# Mutating a minibinder against a Geoalkalibacter Hpt domain protein

The target was an Hpt (histidine phosphotransfer) domain-containing protein from Geoalkalibacter sp.; the sequence used may represent just one domain of it. The site was a mostly helical surface of leucines and other nonpolar residues, alongside glutamines and acidic side chains.

Target sequence: MPDDVNIPADLSDLLEDLAGQEGAIKDLINQFNQDAPRYLAQLREAVEKDDARGLEQVAHRLKSLLGIFQAMNAYGMAERLEDCGRSNCWNEVRNLVDEFDAELARVRDYLAGFL

Starting minibinder, 79 residues: ESPIEIIKKSRMPILREAAKEFEKVLPSIKKDIKKALEEIKELYKNGKIDADVIYLLATIFFKEYGLDKEADDLYEEIR

The predicted pose of the binder on its target:
């Protein structure tokens, strides 16, 4: 049982389903860690340029990845960013990107421990 | 039980649904990797499997035949 009620991701279902295939999980984690700075830069650029469709698209991609890792705090933030792009909700979006950036770092640090 | 059958029973809908589609490509991987890649790209283009799930599954199933590079190249193309 997890002893930390505030862990940033949950790999238990993935590890169970892919028992004996941990290399594939590690490969996905490595790709995610390599790509994360680019995704964050794309989010910030979309916000700076009022690019609602770009914000929605990048947030959607991040939401899918975070769902695979069951990183539900970060997933929820990506979902809110996606909704901001869809609903033209710009007033709080910069703060949300900053919060997401910090949570994504927590997810990346946690996943790195699996490597 | 085979990896594809295990994943088809996953509690994670994103894995379970993707495995059902990816299973259709498995016969081509051994016989004709170029055909398999085109079939997988079609699944991606039609929204049947997300790029990251494709990478996960391709890494697992191409490895058996030494096609690890093809899995990496595929992901680079579609991600």

Each trial compared a mutation with the parent sequence, meaning the best design up to that point. All structures and outcomes reflected a prediction model's view of the interface, and none was measured.

## Trial 1: p.Ile60Ser

Ile60, in helix 4 of the binder, lay against target Leu18, Gln21 and Ala24. With serine there, the design was predicted to bind more weakly, and the parent sequence was kept. Ser60 reached only Gln21, although binder Leu56 picked up target Leu28. The small polar side chain probably left nonpolar surface uncovered.

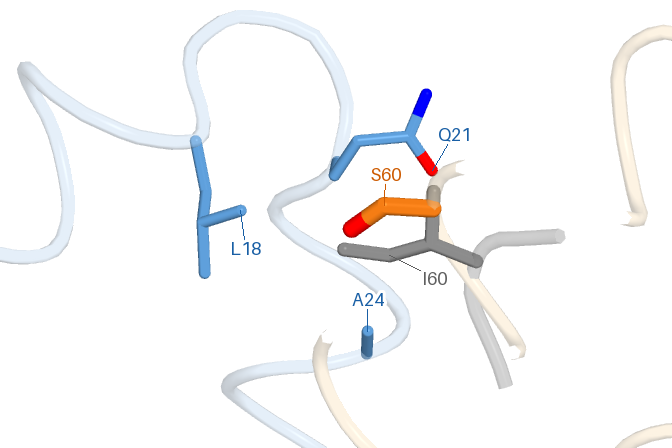
The p.Ile60Ser site with target Leu18, Gln21 and Ala24, showing the old side chain in gray, the new one in orange and target residues in blue. Dashes in these pictures mark polar contacts in a single prediction; a bond that most other predictions lack is treated as absent in the text.

## Trial 2: p.Arg79Lys

The binder's C-terminal Arg79 formed a salt bridge with target Asp35 while sitting near the like charge of target Arg38. Lysine ranked higher and was carried forward.

Lys79 kept the salt bridge, remained near Arg38 and added a hydrogen bond to target Gln31. Elsewhere, binder Arg11 gained a salt bridge with target Glu16. Lysine's compact charged tip may have fitted between Gln31 and Asp35 more easily than arginine's broad guanidinium group.

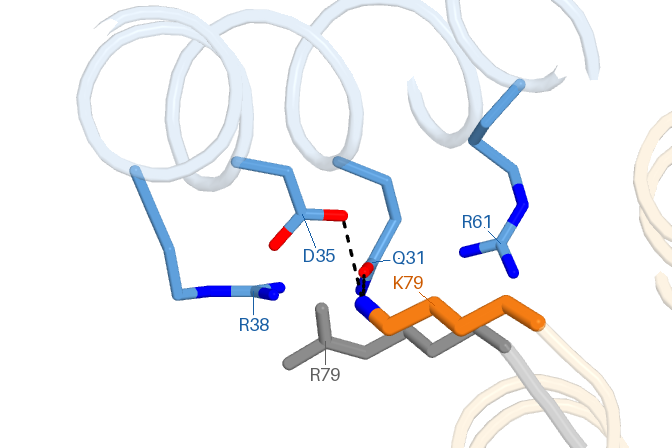
The p.Arg79Lys mutation with target Gln31, Asp35, Arg38 and Arg61.

## Trial 3: p.Thr59Ser

Binder Thr59, in helix 4, touched target Ala24. Removing its methyl group left the ranking about the same, so threonine stayed. Ser59 still met Ala24 and made a hydrogen bond to target Asp27. Either the methyl group contributed little, or the new bond offset its loss.

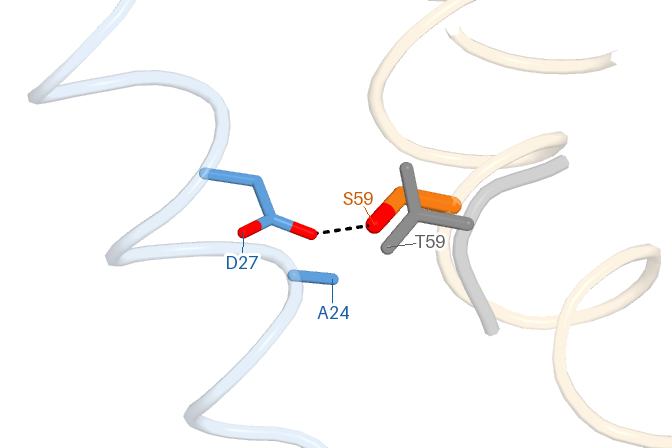
Target Ala24 and Asp27 beside p.Thr59Ser.

## Trial 4: p.Arg11His

Arg11, in the loop after the binder's first helix, formed salt bridges with target Asp13 and Glu16. The histidine variant was predicted to bind about as well and was not adopted.

His11 rested against target Glu16 and Asp17, with both backbone and side-chain hydrogen bonding to Asp17, while binder Ile6 lost touch with that aspartate. The new contacts may have compensated for the missing salt bridges.

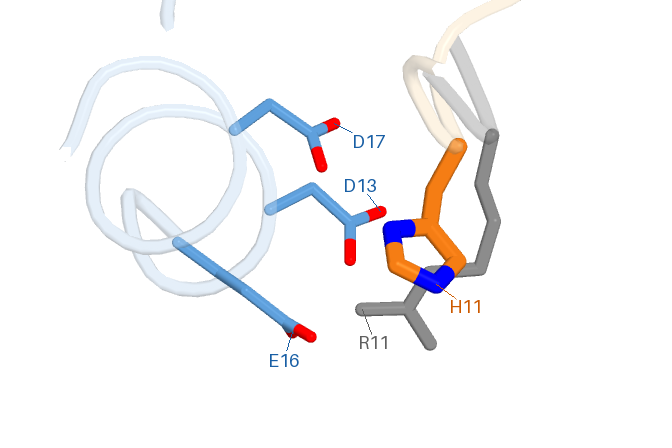
The p.Arg11His site with target Asp13, Glu16 and Asp17.

## Trial 5: p.Ser10Ala

In the same binder loop, Ser10 touched target Asp17 and hydrogen-bonded to it. Alanine gave a predicted gain and joined Lys79 in the parent sequence.

Ala10 stayed against Asp17, which now formed hydrogen bonds with the backbone of binder Arg11 and Met12. Arg11 also settled against target Glu16, while binder Ile6 and Ile60 lost contact with target Asp17 and Leu18, respectively. Removing the hydroxyl plausibly freed Asp17 to engage the loop's backbone, so that giving up a hydrogen bond allowed a better arrangement.

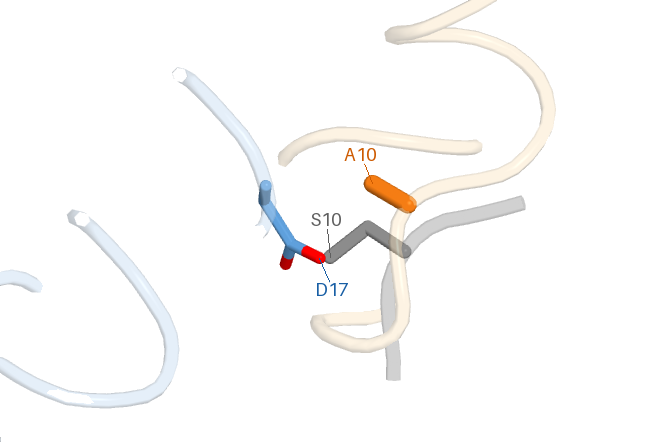
The p.Ser10Ala mutation next to target Asp17.

## Trial 6: p.Met12Phe

Binder Met12 extended from the loop to target Asp13, Leu14 and Ile68, and its backbone bonded to Asp17. Phenylalanine ranked far lower and was discarded.

The binder shifted, placing Phe12 against target Gly67, Gln70, Ala71, Met72 and Tyr75. Among other rearrangements, binder Ile7 left target Leu18 and binder Ala10 left target Asp17. A rigid ring probably could not occupy the space that flexible methionine had filled.

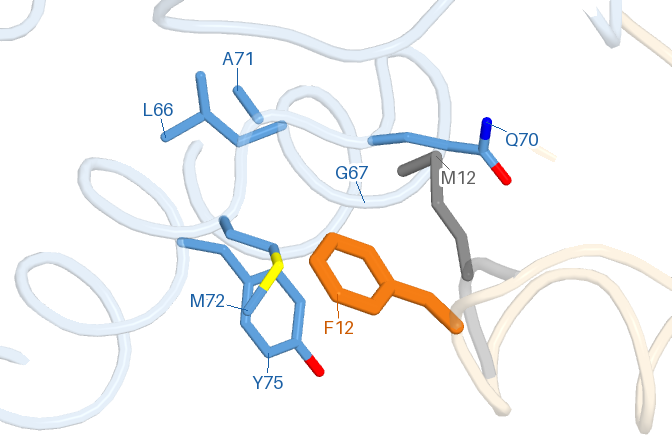
The p.Met12Phe site with target Leu66, Gly67, Gln70, Ala71, Met72 and Tyr75, the old binder superimposed on the new pose.

## Trial 7: p.Ile60Phe

In the current parent sequence, Ile60 contacted target Gln21 and Ala24. The model judged the phenylalanine variant much less likely to bind, and isoleucine remained.

Phe60 touched target Leu18 and Gln21 but not Ala24. Binder Ile7 lost Leu18, binder Asp52 lost its hydrogen bond to target Ser64, and binder Tyr55 traded target Gln31 for Ala24 and a hydrogen bond to Asp27. Together with the serine result, this suggested that position 60 needed a nonpolar side chain of moderate size.

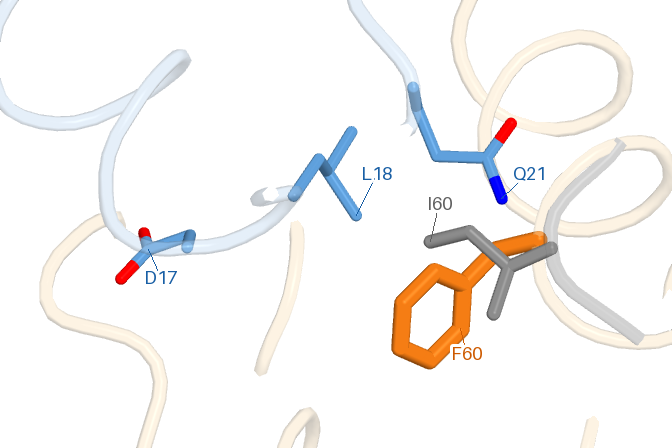
Target Asp17, Leu18 and Gln21 around p.Ile60Phe, with the old binder overlaid on the new pose.

## Trial 8: p.Ala10His

Ala10 of the binder loop sat against target Asp17. Histidine brought a large predicted loss and was dropped. His10 touched and hydrogen-bonded to Asp17, but neighboring Arg11 lost its salt bridges to target Asp13 and Glu16. Both serine and histidine bonded to Asp17 and ranked below alanine, suggesting that a small nonpolar residue let the loop sit best.

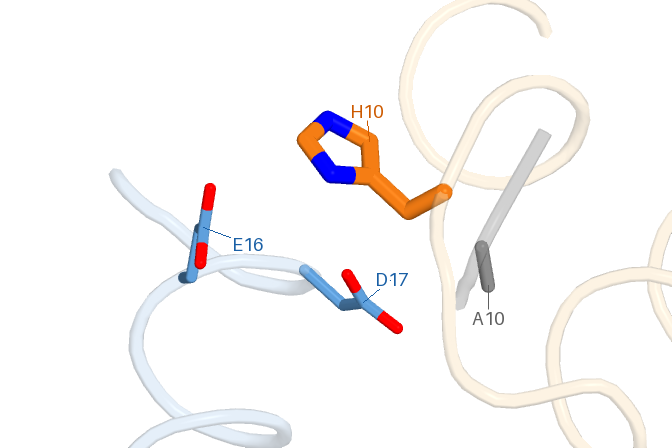
The p.Ala10His mutation with target Glu16 and Asp17.

## Trial 9: p.Leu56Gln

Leu56, in binder helix 4, nestled among target Leu18, Ala24 and Leu28. With glutamine, the design was predicted to bind far worse, leaving the parent sequence unchanged. The model could not place this variant reliably, so no new contacts could be assigned. Burying a polar amide among nonpolar side chains would likely have been costly.

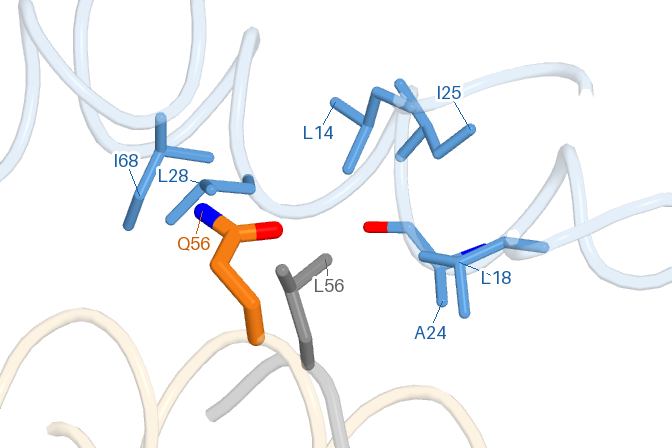
The p.Leu56Gln variant laid onto the earlier design's pose, with target Leu14, Leu18, Ala24, Ile25, Leu28 and Ile68.

## Trial 10: p.Met12Asn

The side chain of binder Met12 lay across target Asp13, Leu14 and Ile68. The asparagine variant was predicted to bind much more weakly and was set aside. Asn12 retained only the backbone hydrogen bond to target Asp17, and binder Leu15 lost target Leu18. Asparagine was probably too short and polar to replace methionine's hydrophobic reach.

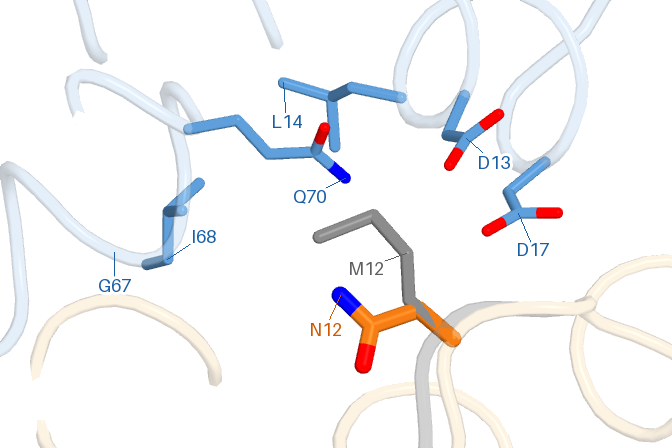
The p.Met12Asn site with target Asp13, Leu14, Asp17, Gly67, Ile68 and Gln70.

## Trial 11: p.Tyr75Val

Binder Tyr75, in helix 5, leaned on target Gln31. Valine ranked lower, so tyrosine was retained.

Val75 still touched Gln31, but binder Asp52, Val53 and Tyr55 lost target Leu65, Ile68 and Asp27, respectively. Binder Asp50 and Ala51 instead gained target His60 and Leu65. The large ring may have helped to set the angle at which helix 4 met the target.

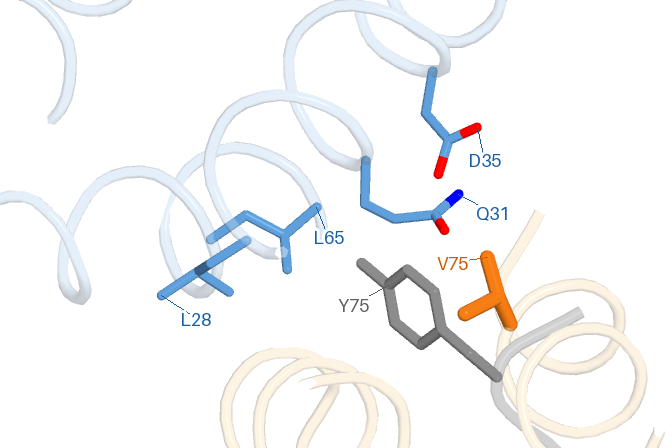
Target Leu28, Gln31, Asp35 and Leu65 near p.Tyr75Val.

## Trial 12: p.Val53Trp

Val53, early in binder helix 4, contacted target Ile68. Tryptophan produced a large predicted loss and was not kept. Despite its size, Trp53 found no consistent partner on the target. Binder Leu56 lost target Leu18, and binder Asp52 and Tyr55 lost target Leu65 and Asp27. The indole ring likely did not fit and displaced the helix.

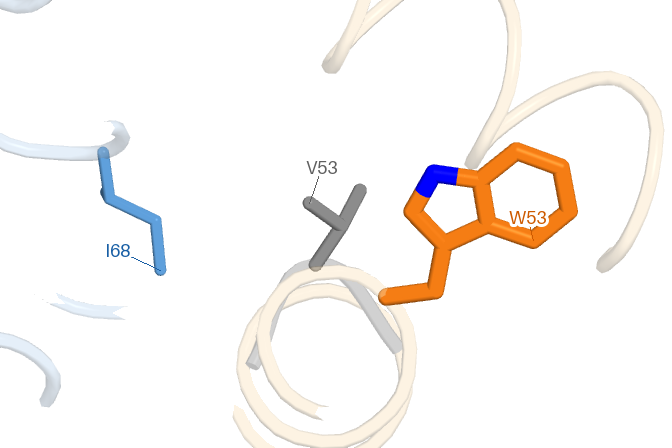
The p.Val53Trp mutation with target Ile68.

## Trial 13: p.Tyr75Gln

Binder Tyr75, resting on target Gln31, was next replaced with glutamine. This design was predicted to bind worse, and the parent sequence stood. Gln75 preserved the Gln31 contact, yet helix 4 lost the same contacts as with valine. Since neither a small nonpolar nor a flexible polar replacement matched tyrosine, its bulk or shape seemed to matter beyond simply reaching Gln31.

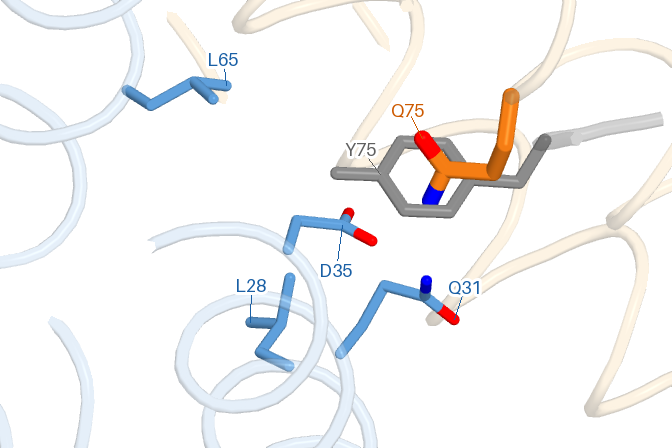
The p.Tyr75Gln site with target Leu28, Gln31, Asp35 and Leu65.

## Trial 14: p.Tyr55Phe

Tyr55 of binder helix 4 covered target Asp27, Leu28 and Gln31. Phenylalanine made no clear difference to the ranking, and tyrosine stayed. Phe55 had the same partners, while binder Glu76 came near the like charge of target Asp35. The ring apparently supplied the useful contact, with little help from the hydroxyl.

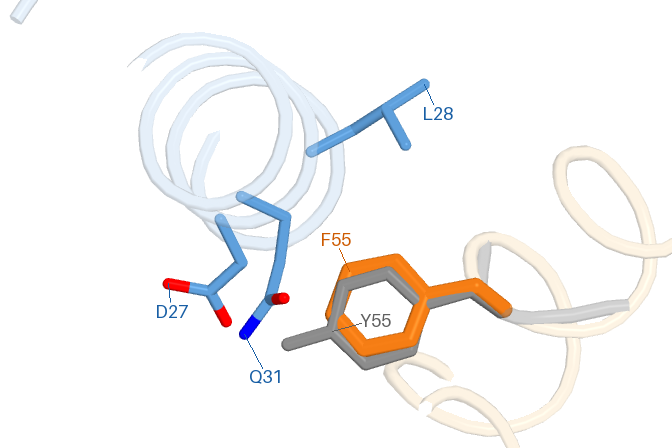
Target Asp27, Leu28 and Gln31 around p.Tyr55Phe.

## Trial 15: p.Leu56Ala

Binder Leu56 spanned target Leu18, Ala24 and Leu28. Shortening it to alanine made the design far less likely to bind, by the model, and leucine was kept.

Ala56 reached only Leu28. Binder Val53 also lost target Ile68, and binder Lys79 lost its hydrogen bond to target Gln31. Alanine lacked leucine's volume and glutamine its hydrophobicity, so this position appeared to require both.

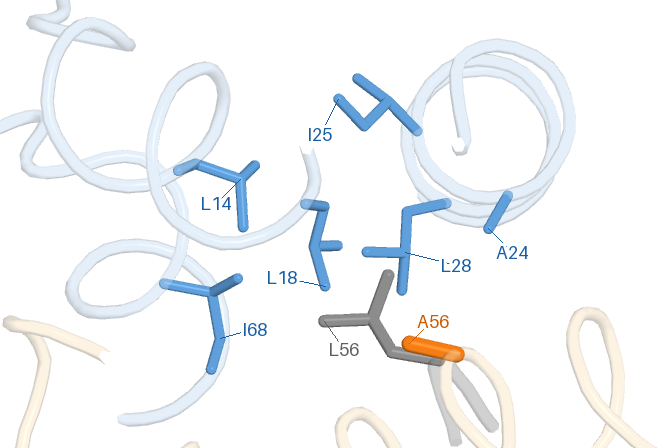
The p.Leu56Ala mutation with target Leu14, Leu18, Ala24, Ile25, Leu28 and Ile68.

## Trial 16: p.Ile6Val

Ile6, in binder helix 1, only grazed target Asp17. Valine ranked about level with the parent sequence and was not carried forward. Val6 was similarly marginal in its contact with Asp17, so the missing carbon had probably done little at the interface.

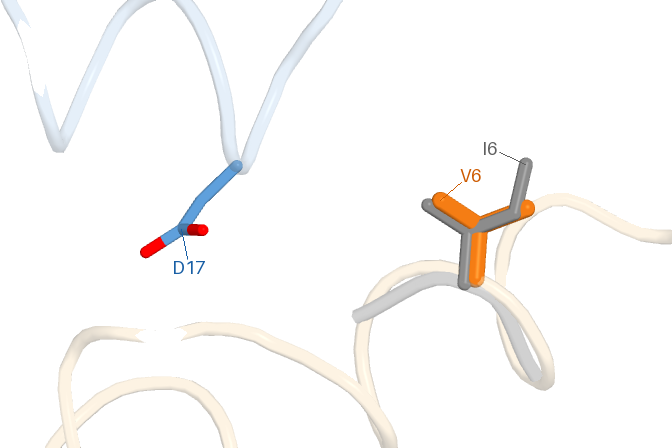
The p.Ile6Val site with target Asp17.

## Trial 17: p.Arg11Asn

Binder Arg11 paired with the charges of target Asp13 and Glu16, lay against Glu16 and bonded through its backbone to Asp17. Predicted binding was essentially unchanged with asparagine, and arginine remained.

Asn11 hydrogen-bonded to Glu16 and kept the backbone bond, though binder Val53 lost target Ile68. As with histidine, the salt bridges seemed replaceable, perhaps because water competes strongly for charged groups at a protein surface.

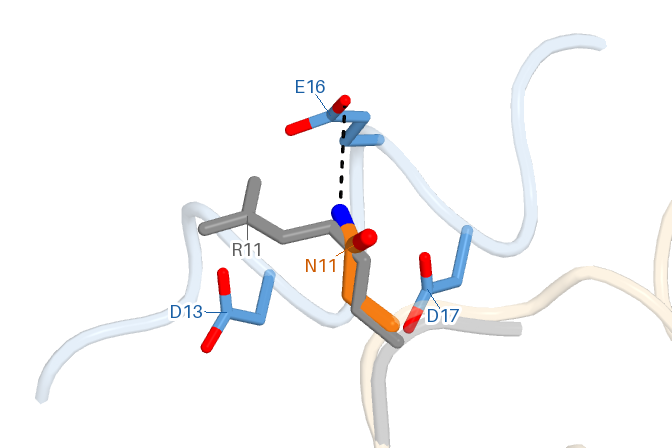
Target Asp13, Glu16 and Asp17 beside p.Arg11Asn.

## Trial 18: p.Val53Ala

Binder Val53 met target Ile68 from helix 4. The alanine variant ranked far lower and was discarded.

Ala53 had no stable target contact, and binder Ile14 reached Ile68 instead. Binder Ile7, Asp52 and Tyr55 lost target Leu18, Leu65 and Asp27, respectively. With both alanine and tryptophan strongly disfavored, valine may have acted as a spacer that seated helix 4.

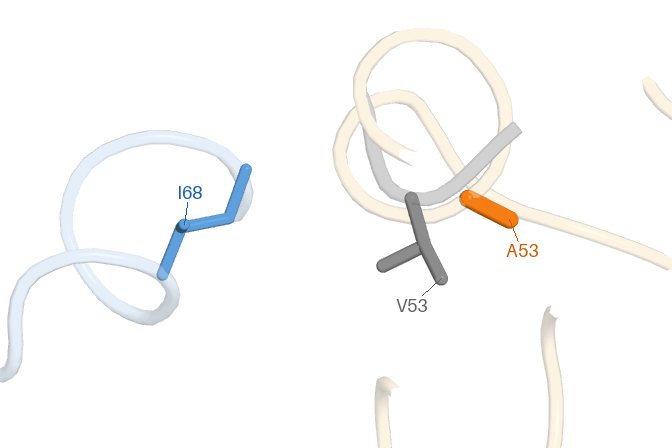
The p.Val53Ala mutation with target Ile68.

## The final design

The best design overall carried p.Ser10Ala/p.Arg79Lys. It ranked far higher than the starting minibinder, and its interface was predicted with confidence.

Final sequence: ESPIEIIKKARMPILREAAKEFEKVLPSIKKDIKKALEEIKELYKNGKIDADVIYLLATIFFKEYGLDKEADDLYEEIK

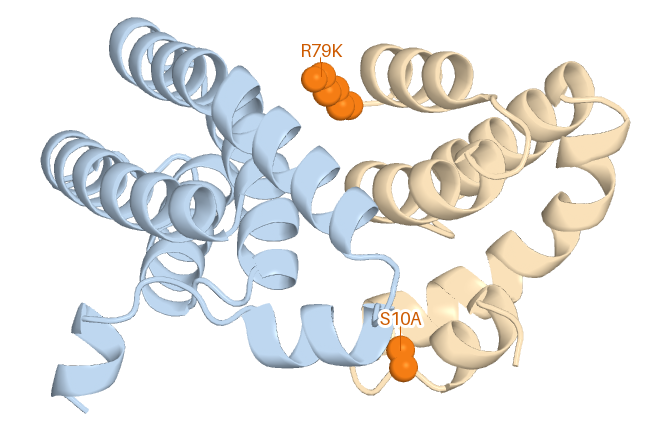
The whole final complex, with the target in pale blue, the binder in pale orange and the p.Ser10Ala/p.Arg79Lys side chains as orange spheres.

## What this target wants from a binder

The predictions favored closely fitted nonpolar side chains on binder helix 4: Leu56 among target Leu18, Ala24 and Leu28, Val53 against target Ile68, and Ile60 over target Gln21 and Ala24. At binder position 55, either tyrosine or phenylalanine served to cover target Asp27, Leu28 and Gln31.

In the binder loop, they favored a small nonpolar Ala10, a backbone able to hydrogen-bond to target Asp17, and a long, flexible Met12 reaching target Leu14 and Ile68. Near the binder's C-terminus, they preferred aromatic Tyr75 against target Gln31, and Lys79 linking target Gln31 and Asp35. Binder positions 6, 11 and 59 tolerated the replacements tried.

The changes to avoid in the binder, according to the model, were bulky rings at positions 10, 12, 53 and 60, and smaller or more polar replacements at 12, 53, 56, 60 and 75. An added hydrogen bond did not reliably bring a predicted gain, whereas altering the size or polarity of the fitted nonpolar residues consistently brought a predicted loss.